Researcher: A tyrosine on one of the target's helices lies against both helices of our 90-residue minibinder. The target is an HTH merR-type domain-containing protein from Enterococcus silesiacus.

Target sequence: MVEGQAKIEIKKEKKMSYSLDEVSRLTKLTKSSIRYYDTHNIITIKRSDKGYREFSEDDLVVLHYIAFMKKSKFTLKEIAIIVKALYRDDYEDSTMAIQRQLQLKLIDLKAQFISLQKNILLIETIQPSINKVRTPKDEREILDRISELMSD

Starting binder: MSVSISLESVERFFEKIERLIAGMVLGMLAYKAMRRSGLSPETKRKIRAALIKVPQALLDELDELTGDEDDDEDEEEEEEEEDDDDDDDD

Folding the sequences together gives this model.
């Protein structure tokens, strides 16, 4: 009875729906990724009467943001939290959840950069010494320097 | 291979990343506000068409910043169901 009769009346406008293949082309996400987001309830996609996925224009907007997050190396768990917050109606809590996840990601990226800096400095420090190692004292110097860099 | 990285170029890289993330936040919040508004469906459709350009532009800028990398190898690694239809997805 409520099975869509109200939805039919609301969707009297010209319907714009997209197939999985079209959405994959438009977002540059693979079909497998898009299916994964649906089967793991990261997004919720309607099915047609024949069982095919029908993507709305709203779904397409969200999938473009997912494509950006995936390209930015957000994990699937981070993407799920952000997308879930986007769909919620409690605007203040969900807005804060989105901002928090993005802030945490920025902190994580900065921490990865600091770690990379330390690795580059380590390589720069030992590279000239590798060809000059002649004694156990030389080896100990390199190990001491590595230990000093790693403790930061 | 270059082992020297200038501090200035690193600062510019993080400034660009911060702007891209801020753009994503603003675009997502604008999309959420549009969904909650009482605007007509026709007006919302026009706004959605404009808003989808935000993540597209963000993706283009990210590709320029990081180089084109693929994202295929990813976690959900597939399942690949070629005919996506009947699969009801169980």
């Amino acid at each position: 009875m409520v099975e869509g009769q109200a939805k039919i009346e609301i969707k009297k406008e010209k319907k714009m729906s997209y197939s999985l293949d079209e959405v994959s082309r438009l977002t540059k996400l693979t079909k497998s990724s898009i299916r994964y987001y649906d089967t793991h309830n990261i997004i919720t996609i309607k099915r047609s009467d024949k069982g095919y996925r029908e993507f709305s224009e709203d779904d397409l907007v969200v999938l473009h943001y997912i494509a950006f997050m995936k390209k930015s190396k957000f994990t699937l768990k981070e993407i799920a939290i952000i997308v879930k917050a986007l769909y919620r109606d409690d605007y203040e809590d969900s807005t804060m959840a989105i901002q928090r996840q993005l802030q945490l990601k920025l902190i994580d990226l900065k921490a990865q950069f600091i770690s990379l800096q330390k690795n580059i400095l380590l390589i720069e420090t030992i590279q000239p010494s590798i060809n000059k190692v002649r004694t156990p004292k030389d080896e100990r110097e390199i190990l001491d320097r590595i230990s000093e860099l790693m403790s930061d | 291979m270059s082992v020297s990285i200038s501090l200035e170029s690193v600062e510019r890289f993080f400034e660009k990343i911060e702007r891209l993330i801020a753009g994503m936040v603003l675009g997502m919040l604008a999309y959420k506000a549009m969904r909650r508004s009482g605007l007509s469906p026709e007006t919302k459709r026009k706004i959605r068409a404009a808003l989808i350009k935000v993540p597209q532009a963000l993706l283009d800028e990210l590709d320029e910043l990081t180089g084109d990398e693929d994202d295929d190898e990813d976690e959900e690694e597939e399942e690949e169901e070629e005919d996506d239809d009947d699969d009801d997805d169980d």

Modeller: That is the target's Tyr65. Every structure and outcome here is computed, with each effect judged by comparing predicted interfaces, and nothing is measured. Each round tests a replacement in the binder against the baseline, the best design so far.

Researcher: Asp71, in the binder's acidic tail, rests against the target's Lys70 and hydrogen-bonds to it through its own backbone. Is Asp71Pro predicted to make the binder less effective?

Modeller: No, about equally effective. Pro71 has no lasting contact, and the binder's Glu76 loses its polar links too, so this part of the tail seems to contribute little.

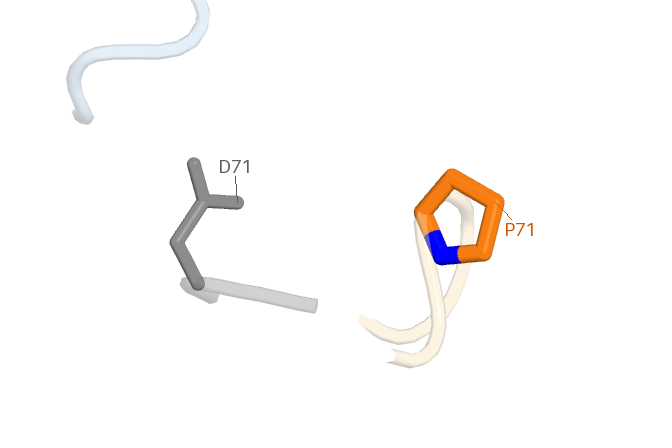
Asp71Pro, with the old side chain gray and the new one orange; target residues, blue in these close-ups, are too distant to appear. Dashes in these pictures mark polar contacts in a single prediction; the text goes by what most predictions agree on, which may be fewer bonds.

Researcher: Glu81, further along the tail, has no regular partner. What does Glu81Ala do to the modelled strength of the complex?

Modeller: Nothing notable. Ala81 only grazes the target's Ser32, and the lost charge probably had little to do.

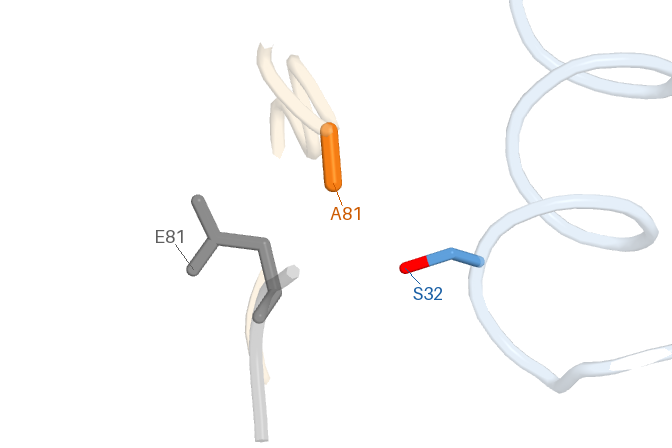
Glu81Ala beside the target's Ser32.

Researcher: The tail's Glu76 hydrogen-bonds to the target's Ser33, lies against Tyr36 and forms a salt bridge with Lys70. What is the verdict on Glu76Gln: tighter, looser or the same predicted binding?

Modeller: The same. Gln76 keeps none of those contacts. Some also vanish in the preceding rounds, which suggests they are fleeting.

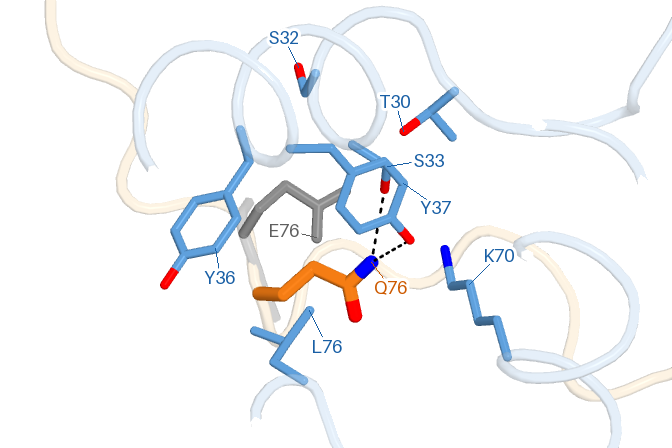
Glu76Gln with the target's Ser33, Tyr36 and Lys70.

Researcher: Asp85 is another tail residue without a settled contact. Does Asp85Gln reduce predicted binding?

Modeller: No, it is about level. Gln85 finds no partner either, so the starting design remains the baseline.

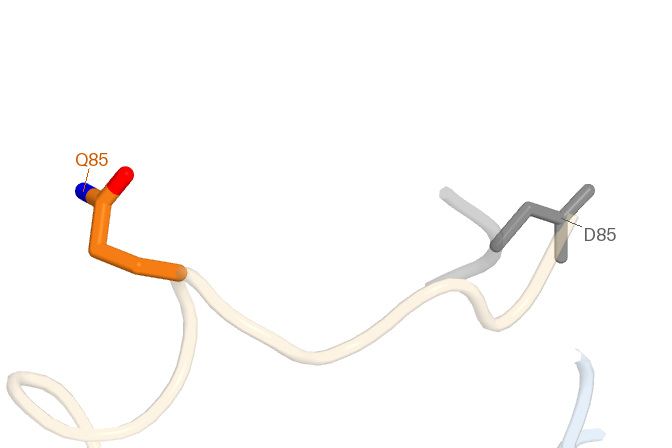
Asp85Gln, with no target residue near enough to draw.

Researcher: Met24, in the binder's first helix, nestles among the target's Tyr65, Phe68, Met69 and Leu102. How does Met24Leu affect the computed strength of the complex?

Modeller: It strengthens it, and Leu24 enters the baseline. Leucine keeps Tyr65, Phe68 and Leu102, while the binder shifts so that its Met28 takes over the target's Met69. The binder's Phe13 and Ile17 also reach the target's Phe113 and Leu106. A shorter, branched hydrophobic side chain may let the whole helix sit better.

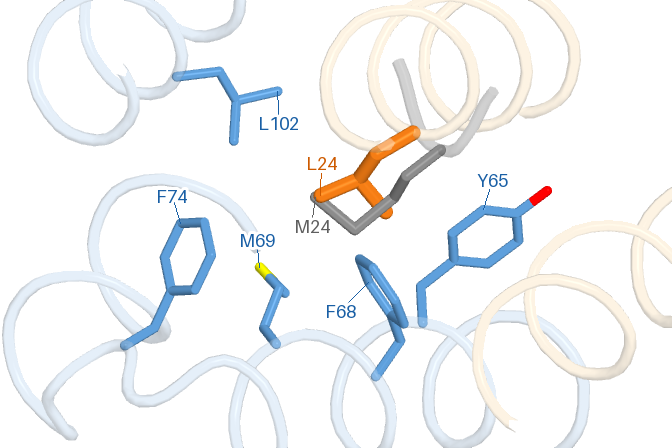
Met24Leu among the target's Tyr65, Phe68, Met69 and Leu102.

Researcher: Asp86, in the tail, holds nothing consistently. Is Asp86Asn expected to bind tighter, looser or the same?

Modeller: The same, so it is not kept. Asn86 meets the target's Tyr52, while the salt bridge from the binder's Asp63 to the target's Lys71 drops out. Either these offset each other or neither matters much.

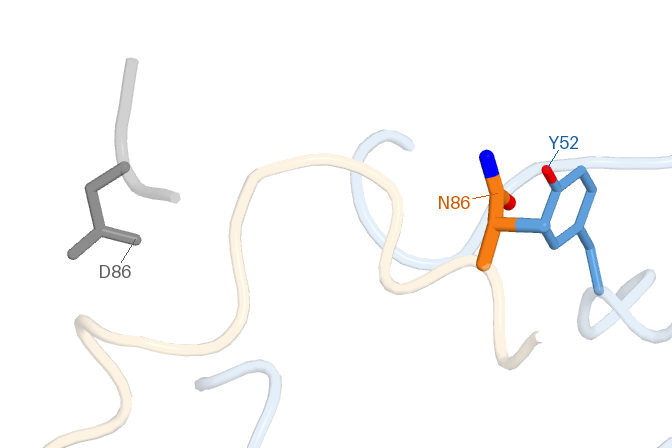
Asp86Asn next to the target's Tyr52.

Researcher: Leu51, in the binder's second helix, makes a hydrogen bond from its backbone to the target's Tyr65. Does Leu51Ser leave the binder less effective in the prediction?

Modeller: Yes, far less. Ser51 only brushes the target's Val61 and Tyr65, the binder shifts, and Tyr65 bonds to the backbone of the binder's Gly27 instead. Serine has the same backbone, so I infer that leucine's nonpolar bulk helps hold the helices in position.

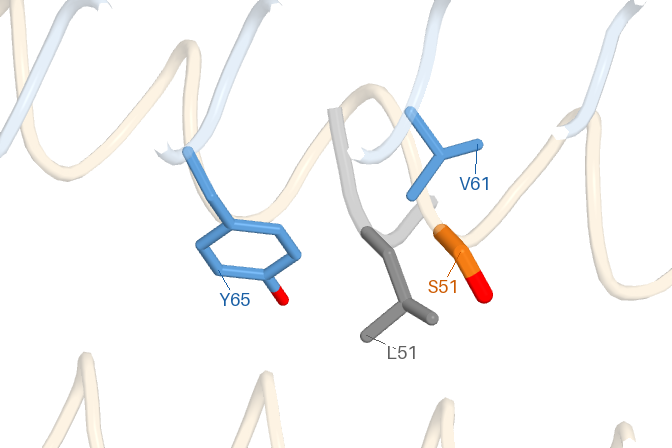
Leu51Ser near the target's Val61 and Tyr65.

Researcher: Lys32, in the first helix, hydrogen-bonds to the target's Ser94 and to the backbone of its Ala85 and Arg88. What does Lys32Val do to the predicted complex?

Modeller: It strengthens it, and Val32 joins Leu24 in the baseline. Valine trades those hydrogen bonds for nonpolar contact with the target's Leu86 and Tyr91. Tucking a charge into an interface means stripping away its water, and lysine's bonds may not repay that cost.

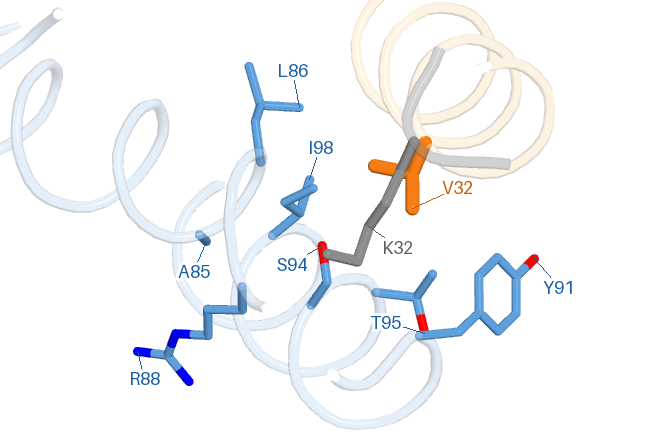
Lys32Val with the target's Ala85, Leu86, Arg88, Tyr91 and Ser94.

Researcher: Leu59, in the second helix, leans on the target's Phe68 and Lys71. Your verdict on predicted binding with Leu59Lys?

Modeller: Tighter, so Lys59 is carried forward too. It still touches Lys71, but gives up Phe68 and comes close to the target's Lys28, a like charge. Those contacts do not explain the gain.

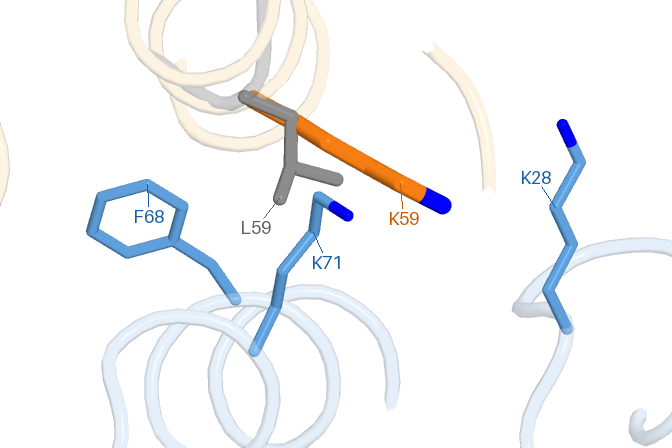
Leu59Lys with the target's Lys28, Phe68 and Lys71.

Researcher: Back to Leu51, with its backbone bond to the target's Tyr65. Is Leu51Glu predicted to make the binder less effective?

Modeller: Yes, by a large margin. The binder can no longer be placed with confidence, so I cannot describe new contacts. Together with the serine result, this suggests the position needs a hydrophobic side chain, and that length alone is no substitute.

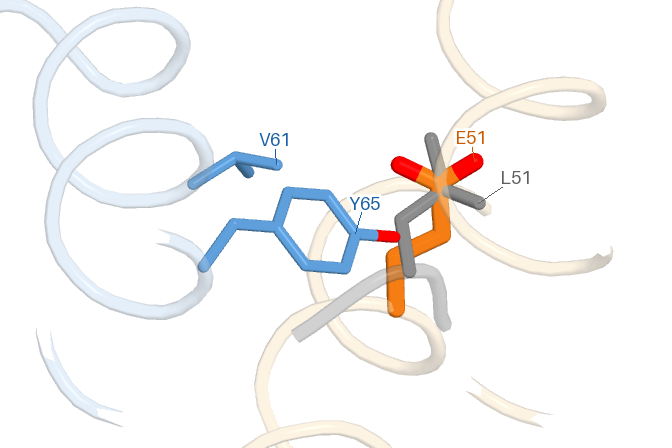
Leu51Glu with the target's Val61 and Tyr65.

Researcher: Leu29, in the first helix, sits against the target's Thr95, Ile98 and Gln99. What happens to the modelled strength with Leu29Gly?

Modeller: It falls sharply. Gly29 hardly reaches the target's Tyr91 and Thr95, and the binder shifts, loosening its Phe14 and Glu18 from the target's Ile114 and Lys110. Glycine removes the side chain and tends to destabilize helices, and either effect could be responsible.

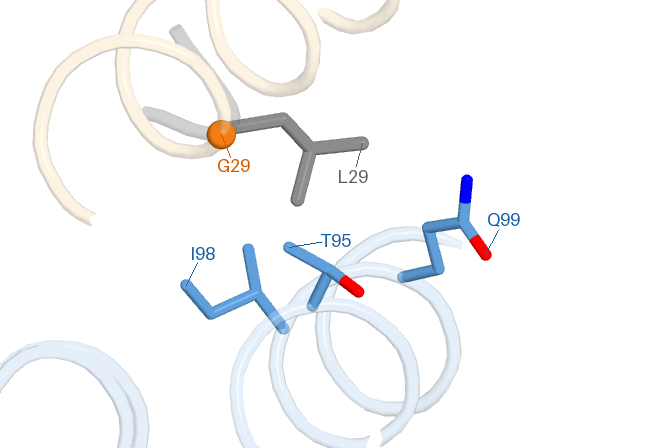
Leu29Gly facing the target's Thr95, Ile98 and Gln99.

Researcher: Ser2, in the binder's opening loop, has no persistent contact. Tighter, looser or the same for Ser2Tyr, as computed?

Modeller: The same, and the baseline stands. Tyr2 reaches the target's terminal Asp152, and the binder's Val3 meets the target's Leu121, but contacts at chain ends are probably too mobile to add much.

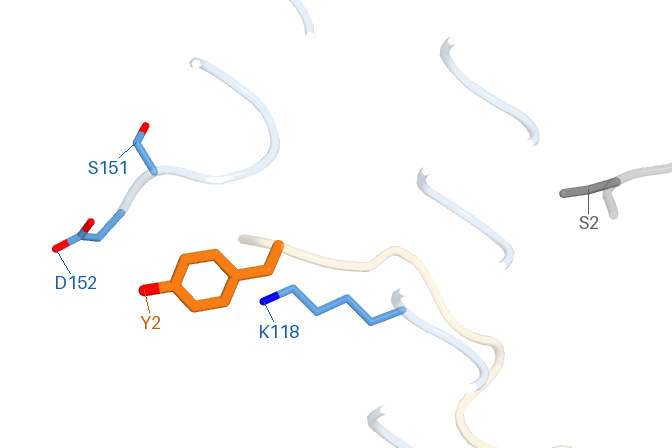
Ser2Tyr near the target's Lys118, Ser151 and Asp152.

Researcher: Val32 rests on the target's Leu86 and Tyr91. Does Val32Lys lower the binder's predicted effectiveness?

Modeller: Yes, greatly. Lys32 hydrogen-bonds to the target's Ser94 and the backbone of Ala85, Leu86 and Arg88, and also touches Tyr91. The contacts look generous, yet both comparisons favor valine, consistent with a cost for enclosing the charge.

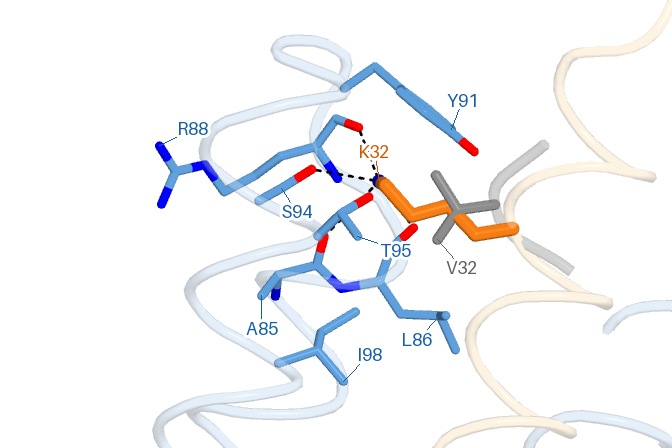
Val32Lys with the target's Ala85, Leu86, Arg88, Tyr91 and Ser94.

Researcher: Leu24 fits against the target's Tyr65, Phe68 and Leu102. What does Leu24Lys do to the expected strength of the complex?

Modeller: It weakens it severely, leaving no reliable placement for the binder. Methionine and leucine both fit this oily patch, whereas lysine would presumably bury a charge with nothing to balance it.

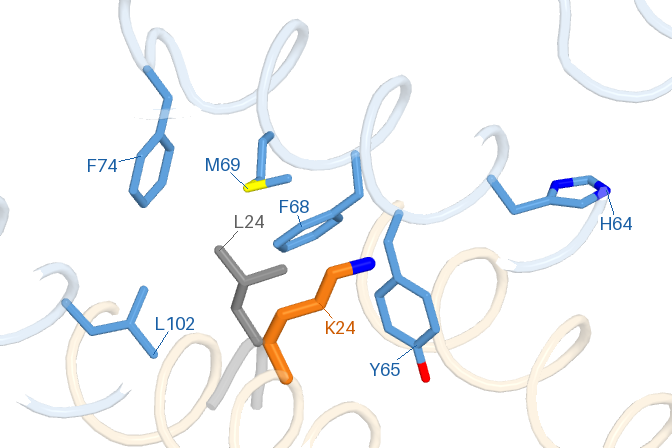
Leu24Lys among the target's Tyr65, Phe68, Met69 and Leu102.

Researcher: Ile5, in the opening loop, makes no sustained contact. What is the predicted verdict on Ile5His?

Modeller: About the same binding. His5 also stays clear of the target, so its chemistry probably has little bearing on the interface.

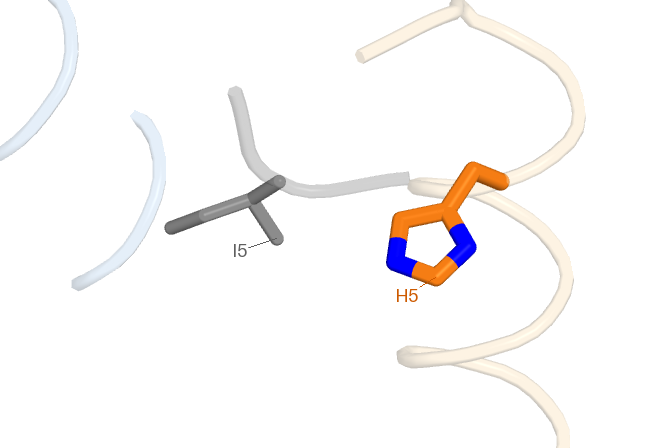
Ile5His, with no target residue in drawing range.

Researcher: In the present baseline, the tail's Asp85 just skims the target's Thr39. Is the binder modelled as less effective with Asp85Tyr?

Modeller: No, about as effective. Tyr85 only grazes the target's Gly51. The binder's Asp84 gains salt bridges to the target's Arg35 and Arg53, and its Asp87 to Arg47, without evident benefit. The tail seems able to swap partners freely.

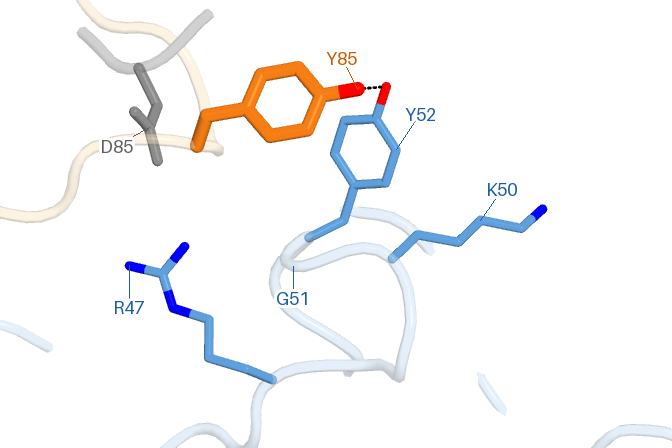
Asp85Tyr near the target's Arg47, Lys50, Gly51 and Tyr52.

Researcher: The tail's Glu75 now makes a glancing contact with the target's Lys70. What does Glu75Asp do to the computed strength?

Modeller: Nothing notable, so the baseline is unchanged. The shorter Asp75 keeps the charge but has no regular partner, and the lost contact was probably too faint to matter.

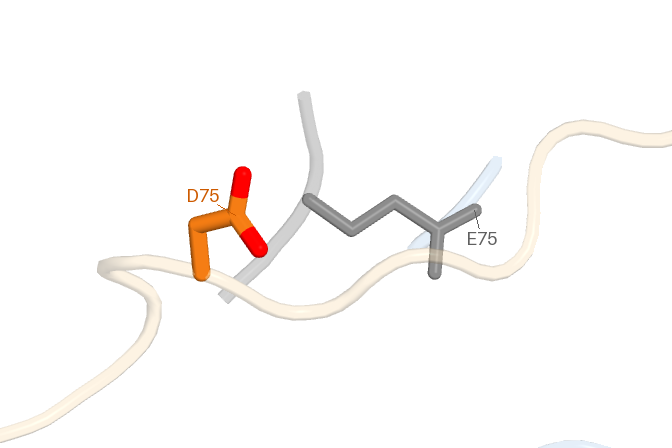
Glu75Asp, with no target residue close enough to show.

Researcher: Take Val32 again, against the target's Leu86 and Tyr91. Is predicted binding tighter, looser or the same with Val32Ala?

Modeller: Looser, though the drop is smaller than with lysine. Ala32 scarcely reaches the target's Leu86 and Ser94. Despite some gains elsewhere, the binder's Met28 loses the target's Ile98, and its Arg36 loses a hydrogen bond to the target's Asp89 backbone. Removing the charge seems to be only part of valine's advantage, with filling the space the rest.

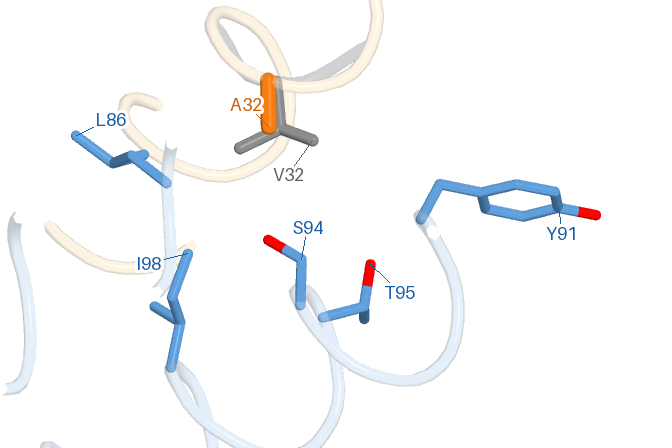
Val32Ala with the target's Leu86, Tyr91 and Ser94.

Researcher: Which design comes out best overall?

Modeller: The one carrying Met24Leu, Lys32Val and Leu59Lys. It is predicted to bind far better than the start, with a confidently modelled interface.

Its sequence is: MSVSISLESVERFFEKIERLIAGLVLGMLAYVAMRRSGLSPETKRKIRAALIKVPQALKDELDELTGDEDDDEDEEEEEEEEDDDDDDDD

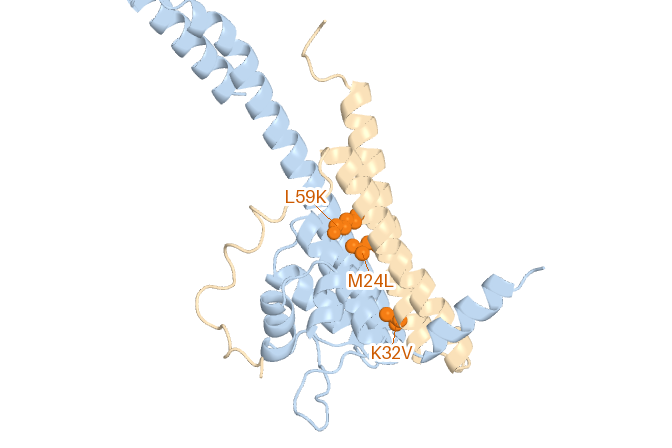
The whole final complex, with the target pale blue, the binder pale orange and the side chains that differ from the start as orange spheres.

Researcher: What does this target want from a binder?

Modeller: The predictions favor well-fitted hydrophobic side chains on the two helices. That means leucine at binder position 24, against the target's Tyr65, Phe68 and Leu102, and valine at 32, against Leu86 and Tyr91. They also favor keeping the binder's Leu29 on the target's Thr95, Ile98 and Gln99, and its Leu51 beside Tyr65. Lysine is preferred to leucine at 59, for unclear reasons.

Other binder residues support the modelled interface, though no round tests them. Phe14, Ile17 and Ile21 follow the target helix from Leu102 to Ile114, Met28 lies between the target's Tyr65 and Ile98, and Arg48 pairs with its Glu57 and Asp58.

The predictions argue against lysine at 24 or 32, even where it offers hydrogen bonds, against serine or glutamate at 51, and against shrinking 29 or 32. The replacements in the opening loop and acidic tail make little predicted difference, even when salt bridges appear, so the fit of the helices deserves attention first.